The target here is a tyrosine specific protein phosphatases domain-containing protein from Alteromonas aestuariivivens, and the sequence below may be just one domain of it. The binder is a 91-residue minibinder. Every pose, contact and outcome that follows comes from computer prediction; nothing has been measured in a lab.

Target: MNWISLGGGRICLGPPPFDVDVSWFSQNGISHIATVLGEHEQASEIRQLAAQANAEWLWVSYAHTGSASEGELMHLQQYVVELRQSLAEGAAIYLHCDNTRLRSQLLFYALCHYCGVPSASAYCLLHSIAARPANSVPRKELAWAAALGQSI

Starting binder: NVEEKEPFSAKVNPKKVEKLLKEYGLDVDLEKELSDEEYEEISETLKKYFKEKAGIEVIAVLHFDENGEPSIAVLGENAEEKVKALLKELQ

The two are predicted to dock like this:
């Protein structure tokens, strides 16, 4: 897992936490597990895993990539604010979605923009945190995520 | 406090970037829509260039803003200090 220092804390992207040994989270000082899953994607099971890891659980209820209804957009903006607030308090965040890893990358890119990172630099940070993000995230979706972070 | 982890970026002249890439064996037209493979090849070529000229391992990306204007961003140990002059040559 690659770490990025951001907004006073640190953040990484990873697979669904069930694919990670629970002891890894405490060994790496994870304070928060941030879950980007919709209501019907069994996010509540990850809450139990976060409790076992002695980590706070942040649920970002979002089931789609690169689009949102007006109501979803307002909720996503609130989640980005909460993530930045946690980072400002020194959080070590494990950010994940499903096995595609697209939603977590989009949310990270939005978060970078909300934190005031210039877009080229945010794209470079995304490449670092996700290893090879240029091949996995369409440019239209990155533009959408940048606008989301900038609109807050 | 470790500043070498902060990205450094600059706007660049696409014709100078094309010339650089061609010198490293990559022939791309930055005025056309680039494929994911071309973006990856550009990043690998830029990494090789900065390793050769500045002696550092970096992550380097080409990024176009909403107006289609290109920038190169670099992340590496003391990247700003080590690559600023090289990026200025590409402006």
């Amino acid at each position: 897992m690659n770490w990025i220092s951001l907004g006073g804390g640190r953040i990484c992207l990873g697979p669904p936490p069930f694919d990670v040994d629970v002891s890894w989270f405490s060994q790496n000082g994870i304070s928060h597990i941030a879950t980007v899953l919709g209501e019907h994607e069994q996010a509540s099971e990850i809450r139990q895993l976060a409790a076992q890891a002695n980590a706070e659980w942040l649920w970002v209820s979002y089931a789609h990539t690169g689009s949102a209804s007006e109501g979803e957009l307002m909720h996503l903006q609130q989640y980005v604010v909460e993530l930045r607030q946690s980072l400002a308090e020194g959080a070590a965040i494990y950010l994940h979605c499903d096995n595609t890893r697209l939603r977590s990358q989009l949310l990270f890119y939005a978060l970078c923009h909300y934190c005031g990172v210039p877009s080229a630099s945010a794209y470079c940070l995304l490449h670092s945190i996700a290893a090879r993000p240029a091949n996995s995230v369409p440019r239209k979706e990155l533009a959408w995520a940048a606008a989301l972070g900038q609109s807050i | 406090n470790v500043e070498e982890k902060e990205p450094f970026s600059a706007k660049v002249n696409p014709k100078k970037v094309e010339k650089l890439l061609k010198e490293y064996g990559l022939d791309v037209d930055l005025e056309k829509e680039l494929s994911d493979e071309e973006y990856e090849e550009i990043s690998e070529t830029l990494k090789k260039y900065f390793k050769e000229k500045a002696g550092i391992e970096v992550i380097a990306v080409l990024h176009f803003d909403e107006n289609g204007e290109p920038s190169i961003a670099v992340l590496g140990e003391n990247a700003e200090e080590k690559v600023k002059a090289l990026l200025k040559e590409l402006q």

The starting design lays a strand, part of a second helix and a nearby loop across the target. Binder Ile59, Val61 and His63 sit along strand 2 and cover target residues from Ser119 to Ser128, with Ala73 of strand 3 tucked against target Ala120 and Cys124. Binder Pro7 rests on target Ser121 and Leu125, and Ser9 hydrogen-bonds to Ser121. On helix 2, binder Asp36 and Glu40 meet target Asn135, while Tyr39 lies against target Arg139. Each step below changes the best design so far, which I'll call the template.

The first step is V61Y, in the middle of strand 2. The short version for V61Y: likely much worse binding, so the template stays as it is. Val61 is a compact, greasy residue touching target Tyr123, Cys124 and His127. With Tyr there, the prediction no longer settles on a reliable pose, so there are no new contacts to read. My inference is that the larger aromatic ring doesn't fit a spot that a small side chain fills.

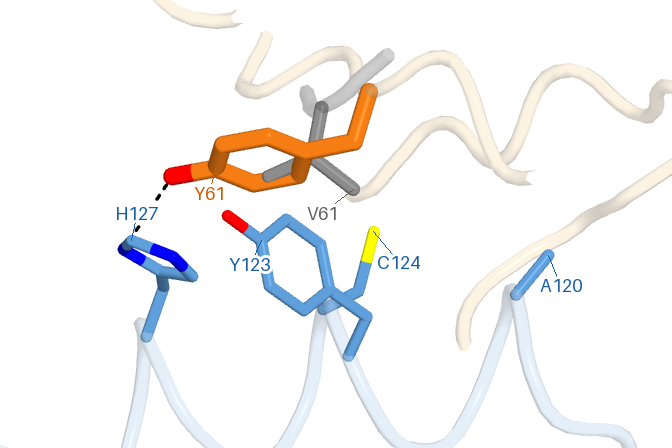
Close-up of V61Y, with the old side chain in gray, the new one in orange and target residues Ala120, Tyr123, Cys124 and His127 in blue. Here and below, any dashes link polar atoms that lie close in one sampled model; the text goes by what most predictions agree on, which may be fewer bonds.

Next comes D36P, on helix 2. Relative to the template, D36P is predicted to make the interaction with the target stronger, and it is carried forward. Asp36 rests against target Asn135; Pro36 only grazes it. Meanwhile the binder's own Tyr39 picks up contact with Asn135. That is a modest trade, and the contacts alone don't really explain the gain.

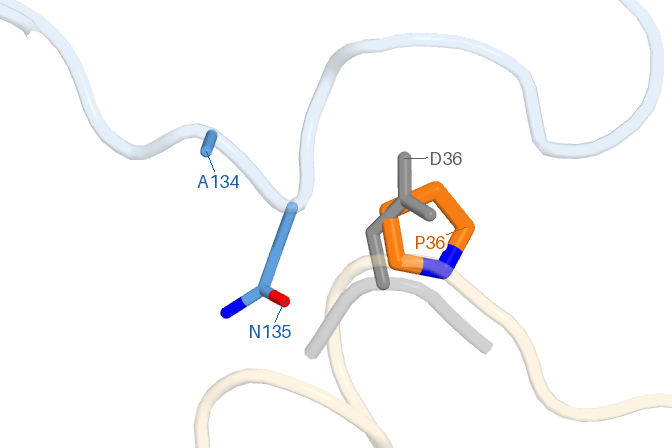
Close-up of D36P, with target residues Ala134 and Asn135.

Now S9E, on strand 1. The S9E variant is predicted to engage the target more strongly than the template did, so Glu9 joins Pro36 in the new template. Ser9 makes one hydrogen bond to target Ser121. Glu9 bonds to both the side chain and the backbone of Ser121 and also lies against target Pro118 and Ala120. The longer side chain reaches more of the target, which may be part of the gain.

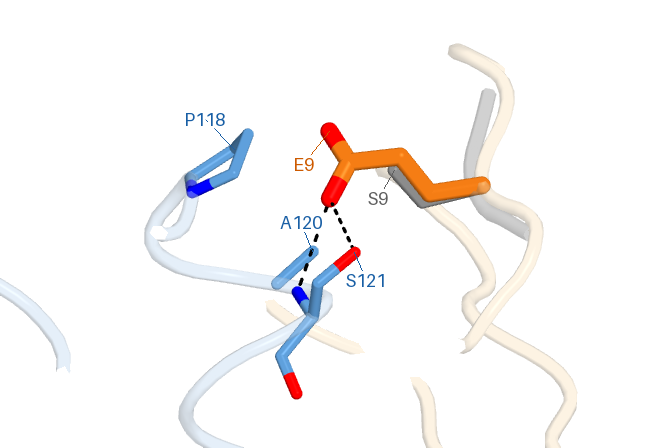
Close-up of S9E, with target residues Pro118, Ala120 and Ser121.

The following step combines three mutations: N1S/E3H in the N-terminal loop and H63D on strand 2. The short version for N1S/E3H/H63D: likely no change, and the template is kept. Asn1 and Glu3 have no steady contact in the template; Ser1 brushes target Trp3, and His3 lightly touches Trp3, Ile4, Ser5 and Ser128. His63 lies against target Ser119, Ala120 and Tyr123. Asp63 keeps Ala120 and Tyr123, hydrogen-bonds to Ser119 and forms a salt bridge with target Arg139, as opposite charges would allow. Binder Glu40 also gains a hydrogen bond to target His127. Since the three mutations arrive together, a benefit from one could be hidden by a cost from another.

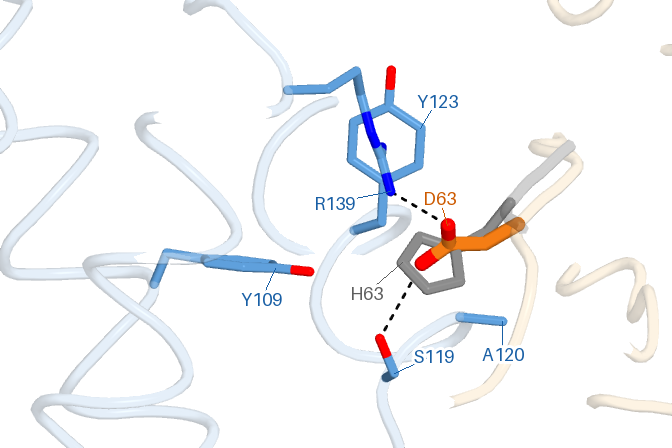
Close-up of H63D, with target residues Tyr109, Ser119, Ala120, Tyr123 and Arg139.

Back to strand 1 with E9P. Relative to the template, E9P is predicted to make the interaction neither stronger nor weaker, so Glu9 stays. Pro9 gives up both hydrogen bonds to target Ser121 and the contact with Pro118, leaving only a light touch on Ala120 and Ser121. Losing so much at no predicted cost suggests that Glu9's visible contacts are not the whole story at this position.

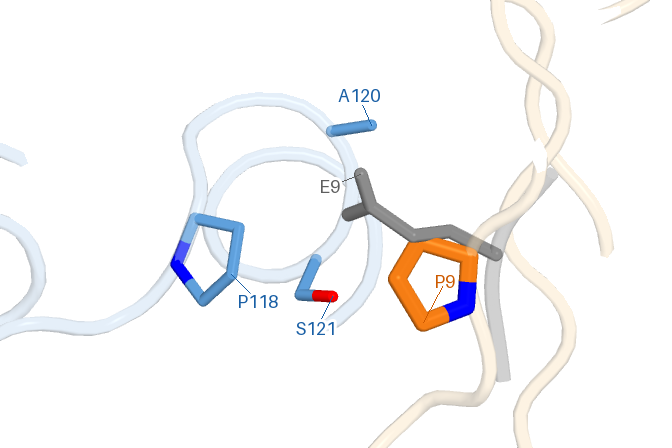
Close-up of E9P, with target residues Pro118, Ala120 and Ser121.

A73D goes into strand 3. The A73D variant is predicted to engage the target far less strongly than the template did, and it is dropped. Ala73 is a small, nonpolar residue nestled against target Ala120 and Cys124. With Asp73 the model finds no pose it can trust. A likely reason is that a charged, somewhat larger side chain is a poor match for this snug, mostly nonpolar contact.

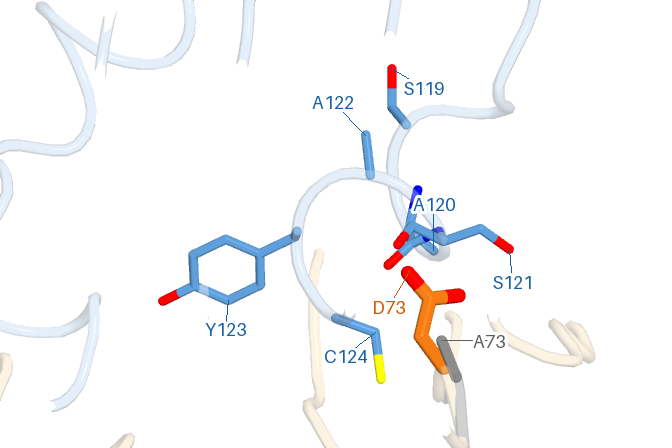
Close-up of A73D, the variant laid onto the earlier design's pose, with target residues Ser119, Ala120, Ser121, Ala122, Tyr123 and Cys124.

Then E9Q, which keeps the size of Glu9 almost unchanged but removes its negative charge. The short version for E9Q: likely much worse binding, with the template unchanged. Glu9's contacts with target Pro118, Ala120 and Ser121 can't be compared with anything, because the predicted complex is no longer dependable. Loss of charge is a tempting explanation, but uncharged Pro9 holds level with Glu9, so charge alone can't account for it. The contacts leave this one open.

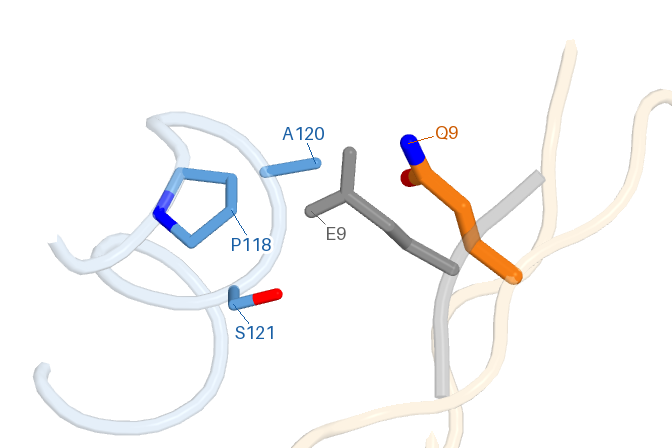
Close-up of E9Q, with target residues Pro118, Ala120 and Ser121.

E9D keeps the charge and shortens the side chain. Relative to the template, E9D is predicted to make the interaction neither stronger nor weaker, so Glu9 remains. Asp9 still touches target Ala120 and hydrogen-bonds to the Ser121 side chain, but loses the bond to the Ser121 backbone and the contact with Pro118. Elsewhere, binder Leu75 gains contact with target Leu125 while Pro7 loses Cys124. The shorter acid seems to do enough here.

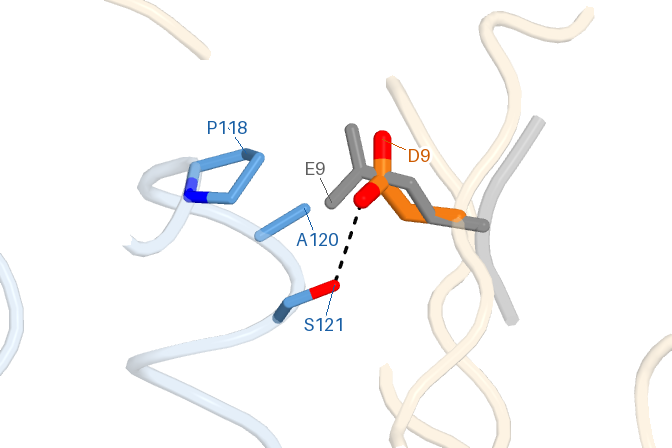
Close-up of E9D, with target residues Pro118, Ala120 and Ser121.

The same position now gets a positive charge: E9R. The E9R variant is predicted to engage the target far less strongly than the template did, and Glu9 is retained. Again there is no credible pose in which to look for replacement contacts around target Ala120 and Ser121. Arg is both longer than Glu and opposite in charge, and either difference could be to blame.

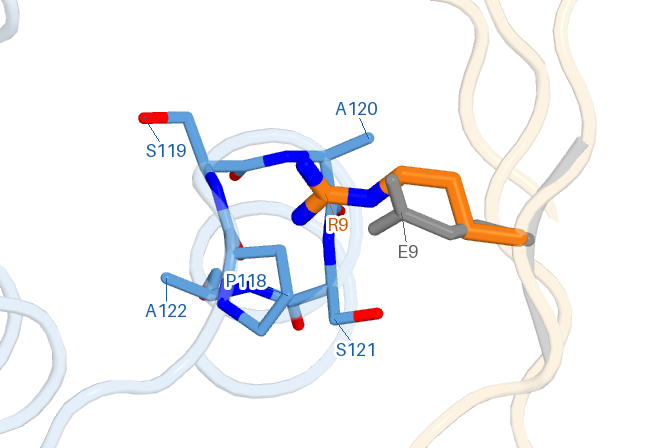
Close-up of E9R, the variant laid onto the earlier design's pose, with target residues Pro118, Ser119, Ala120, Ser121 and Ala122.

S71Y is on strand 3, at the edge of the contact area. The short version for S71Y: likely much worse binding, so Ser71 stays. Ser71 does little in the template beyond skimming target Ala120. Tyr71 leaves the prediction without a convincing pose. The probable problem is bulk: a large ring replaces a small side chain close to the target surface.

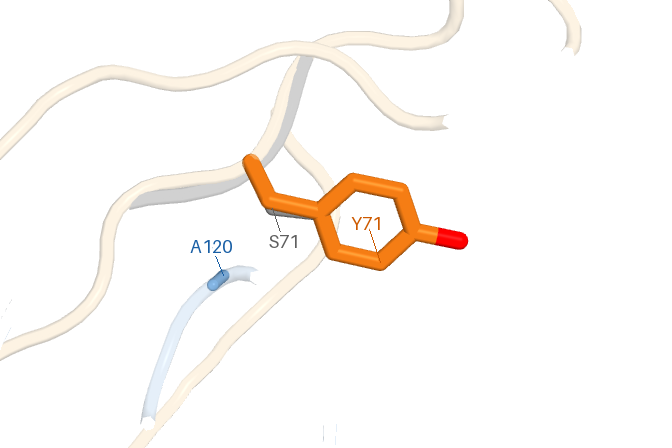
Close-up of S71Y, the variant laid onto the earlier design's pose, with target residue Ala120.

Another triple follows: P36D on helix 2, H63D on strand 2 and L75N on strand 3. Relative to the template, P36D/H63D/L75N is predicted to make the interaction with the target stronger, and all three are carried forward. Pro36 hardly meets Asn135, whereas Asp36 now sits against target Pro138 and Arg139 and hydrogen-bonds to the Arg139 backbone. Asp63 again adds a hydrogen bond to Ser119 and a salt bridge with Arg139. Leu75 only skims Cys124, Leu125 and Ser128; Asn75 hydrogen-bonds to Ser128. Binder Glu40 gains hydrogen bonds to target Tyr123 and His127, while Ile59 loses Cys124. More polar pairing is a reasonable explanation for the set, but nothing here separates the three contributions.

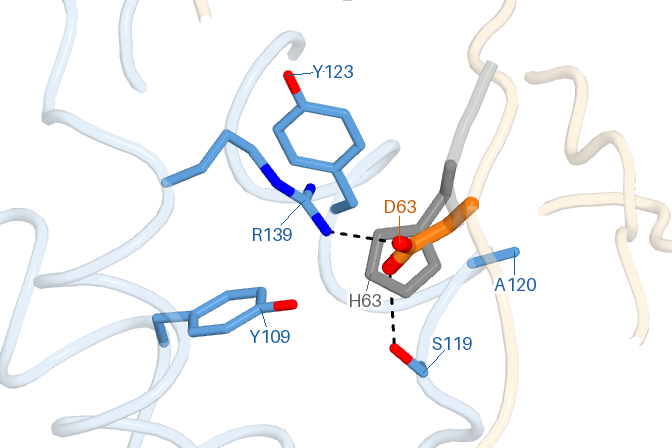
Close-up of H63D, with target residues Tyr109, Ser119, Ala120, Tyr123 and Arg139.

The next triple installs Glu throughout: D36E/D63E/A73E. The D36E/D63E/A73E variant is predicted to engage the target far less strongly than the template did, and none of it is kept. The template's contacts from Asp36 and Asp63 to Arg139, and from Ala73 to Ala120 and Cys124, have no trustworthy counterpart in the new prediction. Putting a longer, charged side chain at the snug Ala73 position may well contribute, but the blame can't be divided among the three.

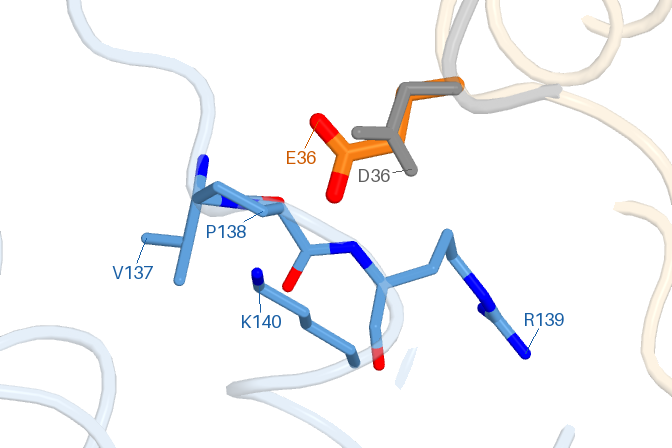
Close-up of D36E, the variant laid onto the earlier design's pose, with target residues Val137, Pro138, Arg139 and Lys140.

A73M tests a greasy side chain at that same strand 3 position. The short version for A73M: likely much worse binding, and Ala73 stays. Met is nonpolar, like Ala, but much larger, and the model again fails to place the complex with any certainty. This points to size as a problem beside target Ala120 and Cys124, even without a charge.

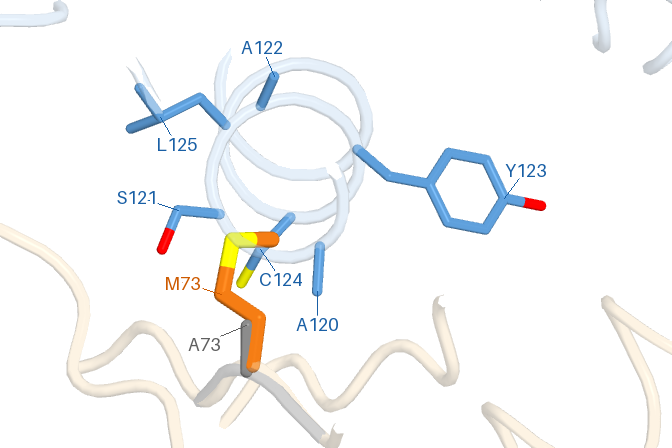
Close-up of A73M, the variant laid onto the earlier design's pose, with target residues Ala120, Ser121, Ala122, Tyr123, Cys124 and Leu125.

N1G trims the very first residue. Relative to the template, N1G is predicted to make the interaction neither stronger nor weaker, so Asn1 is left in place. Asn1 merely brushes target Trp3, and Gly1 has no steady contact at all. With so little there to lose, a flat result is unsurprising.

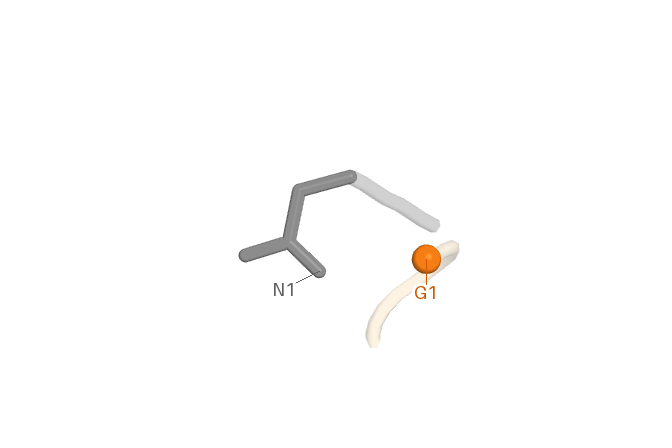
Close-up of N1G, the old binder laid onto the new pose, with no target residue close enough to be drawn.

D63W swaps the strand 2 acid for a big aromatic. The D63W variant is predicted to engage the target less strongly than the template did, so Asp63 stays. Trp63 touches target Ser119, Ala120, Tyr123 and Arg139, but the hydrogen bond to Ser119 and the salt bridge with Arg139 are gone. Nearby, Glu9 loses Ala120, and Asp36 loses both Pro138 and its bond to the Arg139 backbone. Broad contact apparently doesn't make up for the lost charge pairing.

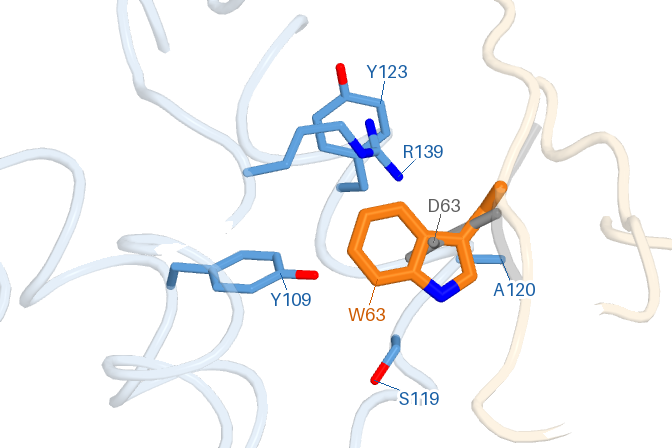
Close-up of D63W, with target residues Tyr109, Ser119, Ala120, Tyr123 and Arg139.

Last is I59L on strand 2, a subtle change of shape. The short version for I59L: likely much worse binding, and Ile59 is kept. Ile59 lies against target His127 and Ser128; Leu59 keeps His127 but trades Ser128 for Cys124. Binder Val61 shifts from His127 to Ala120, Asn75 gains Cys124, and Glu40 loses its hydrogen bonds to Tyr123 and His127. Those losses may matter, but they seem small for so large a predicted drop between two side chains of equal size and greasiness.

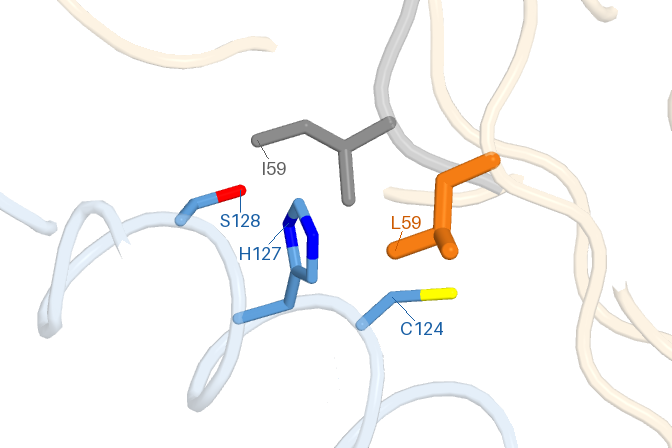
Close-up of I59L, with target residues Cys124, His127 and Ser128.

So the best design overall is the template that came out of P36D/H63D/L75N. It differs from the start by S9E, H63D and L75N, with position 36 back to its original Asp, and it is predicted to bind far better than the starting design.

Final binder: NVEEKEPFEAKVNPKKVEKLLKEYGLDVDLEKELSDEEYEEISETLKKYFKEKAGIEVIAVLDFDENGEPSIAVNGENAEEKVKALLKELQ

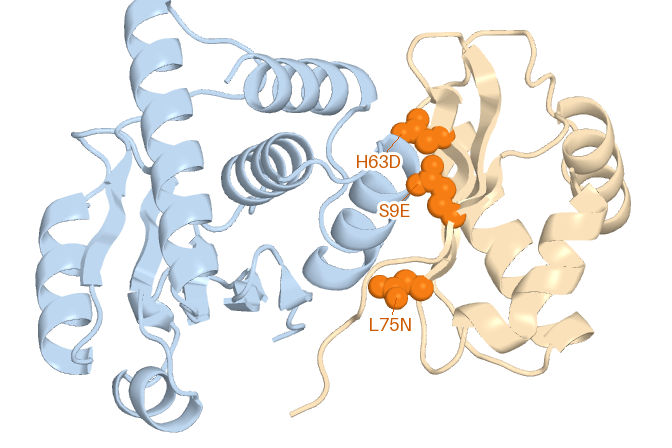
The whole final complex, with the target in pale blue, the binder in pale orange and the side chains that differ from the start as orange spheres.

What does this target want from a binder? The predictions favor a compact, nonpolar center with polar and acidic groups around it. At the center, keep Ala at 73 and Val at 61, against target Ala120, Tyr123, Cys124 and His127, and keep Ile at 59 over Leu. Ser71 should also stay small. Around them, Asp63 suits target Ser119 and Arg139 and is favored over Trp; its advantage over His appears only in a combined step, and another combination with it is flat. Asp36 and Asn75 also look useful beside Arg139 and Ser128, though their gains come from that same combined step, and Pro36 does well in an earlier template. Position 9 favors Glu, Asp or Pro over Ser, while Gln and Arg look poor. In the final model, binder Glu3 pairs with target Arg10, a sensible match of charges that no step tests alone. Position 1 hardly matters. Above all, avoid bulk at 61, 71 and 73, avoid charge at 73, and don't assume that more contact means a better predicted binder.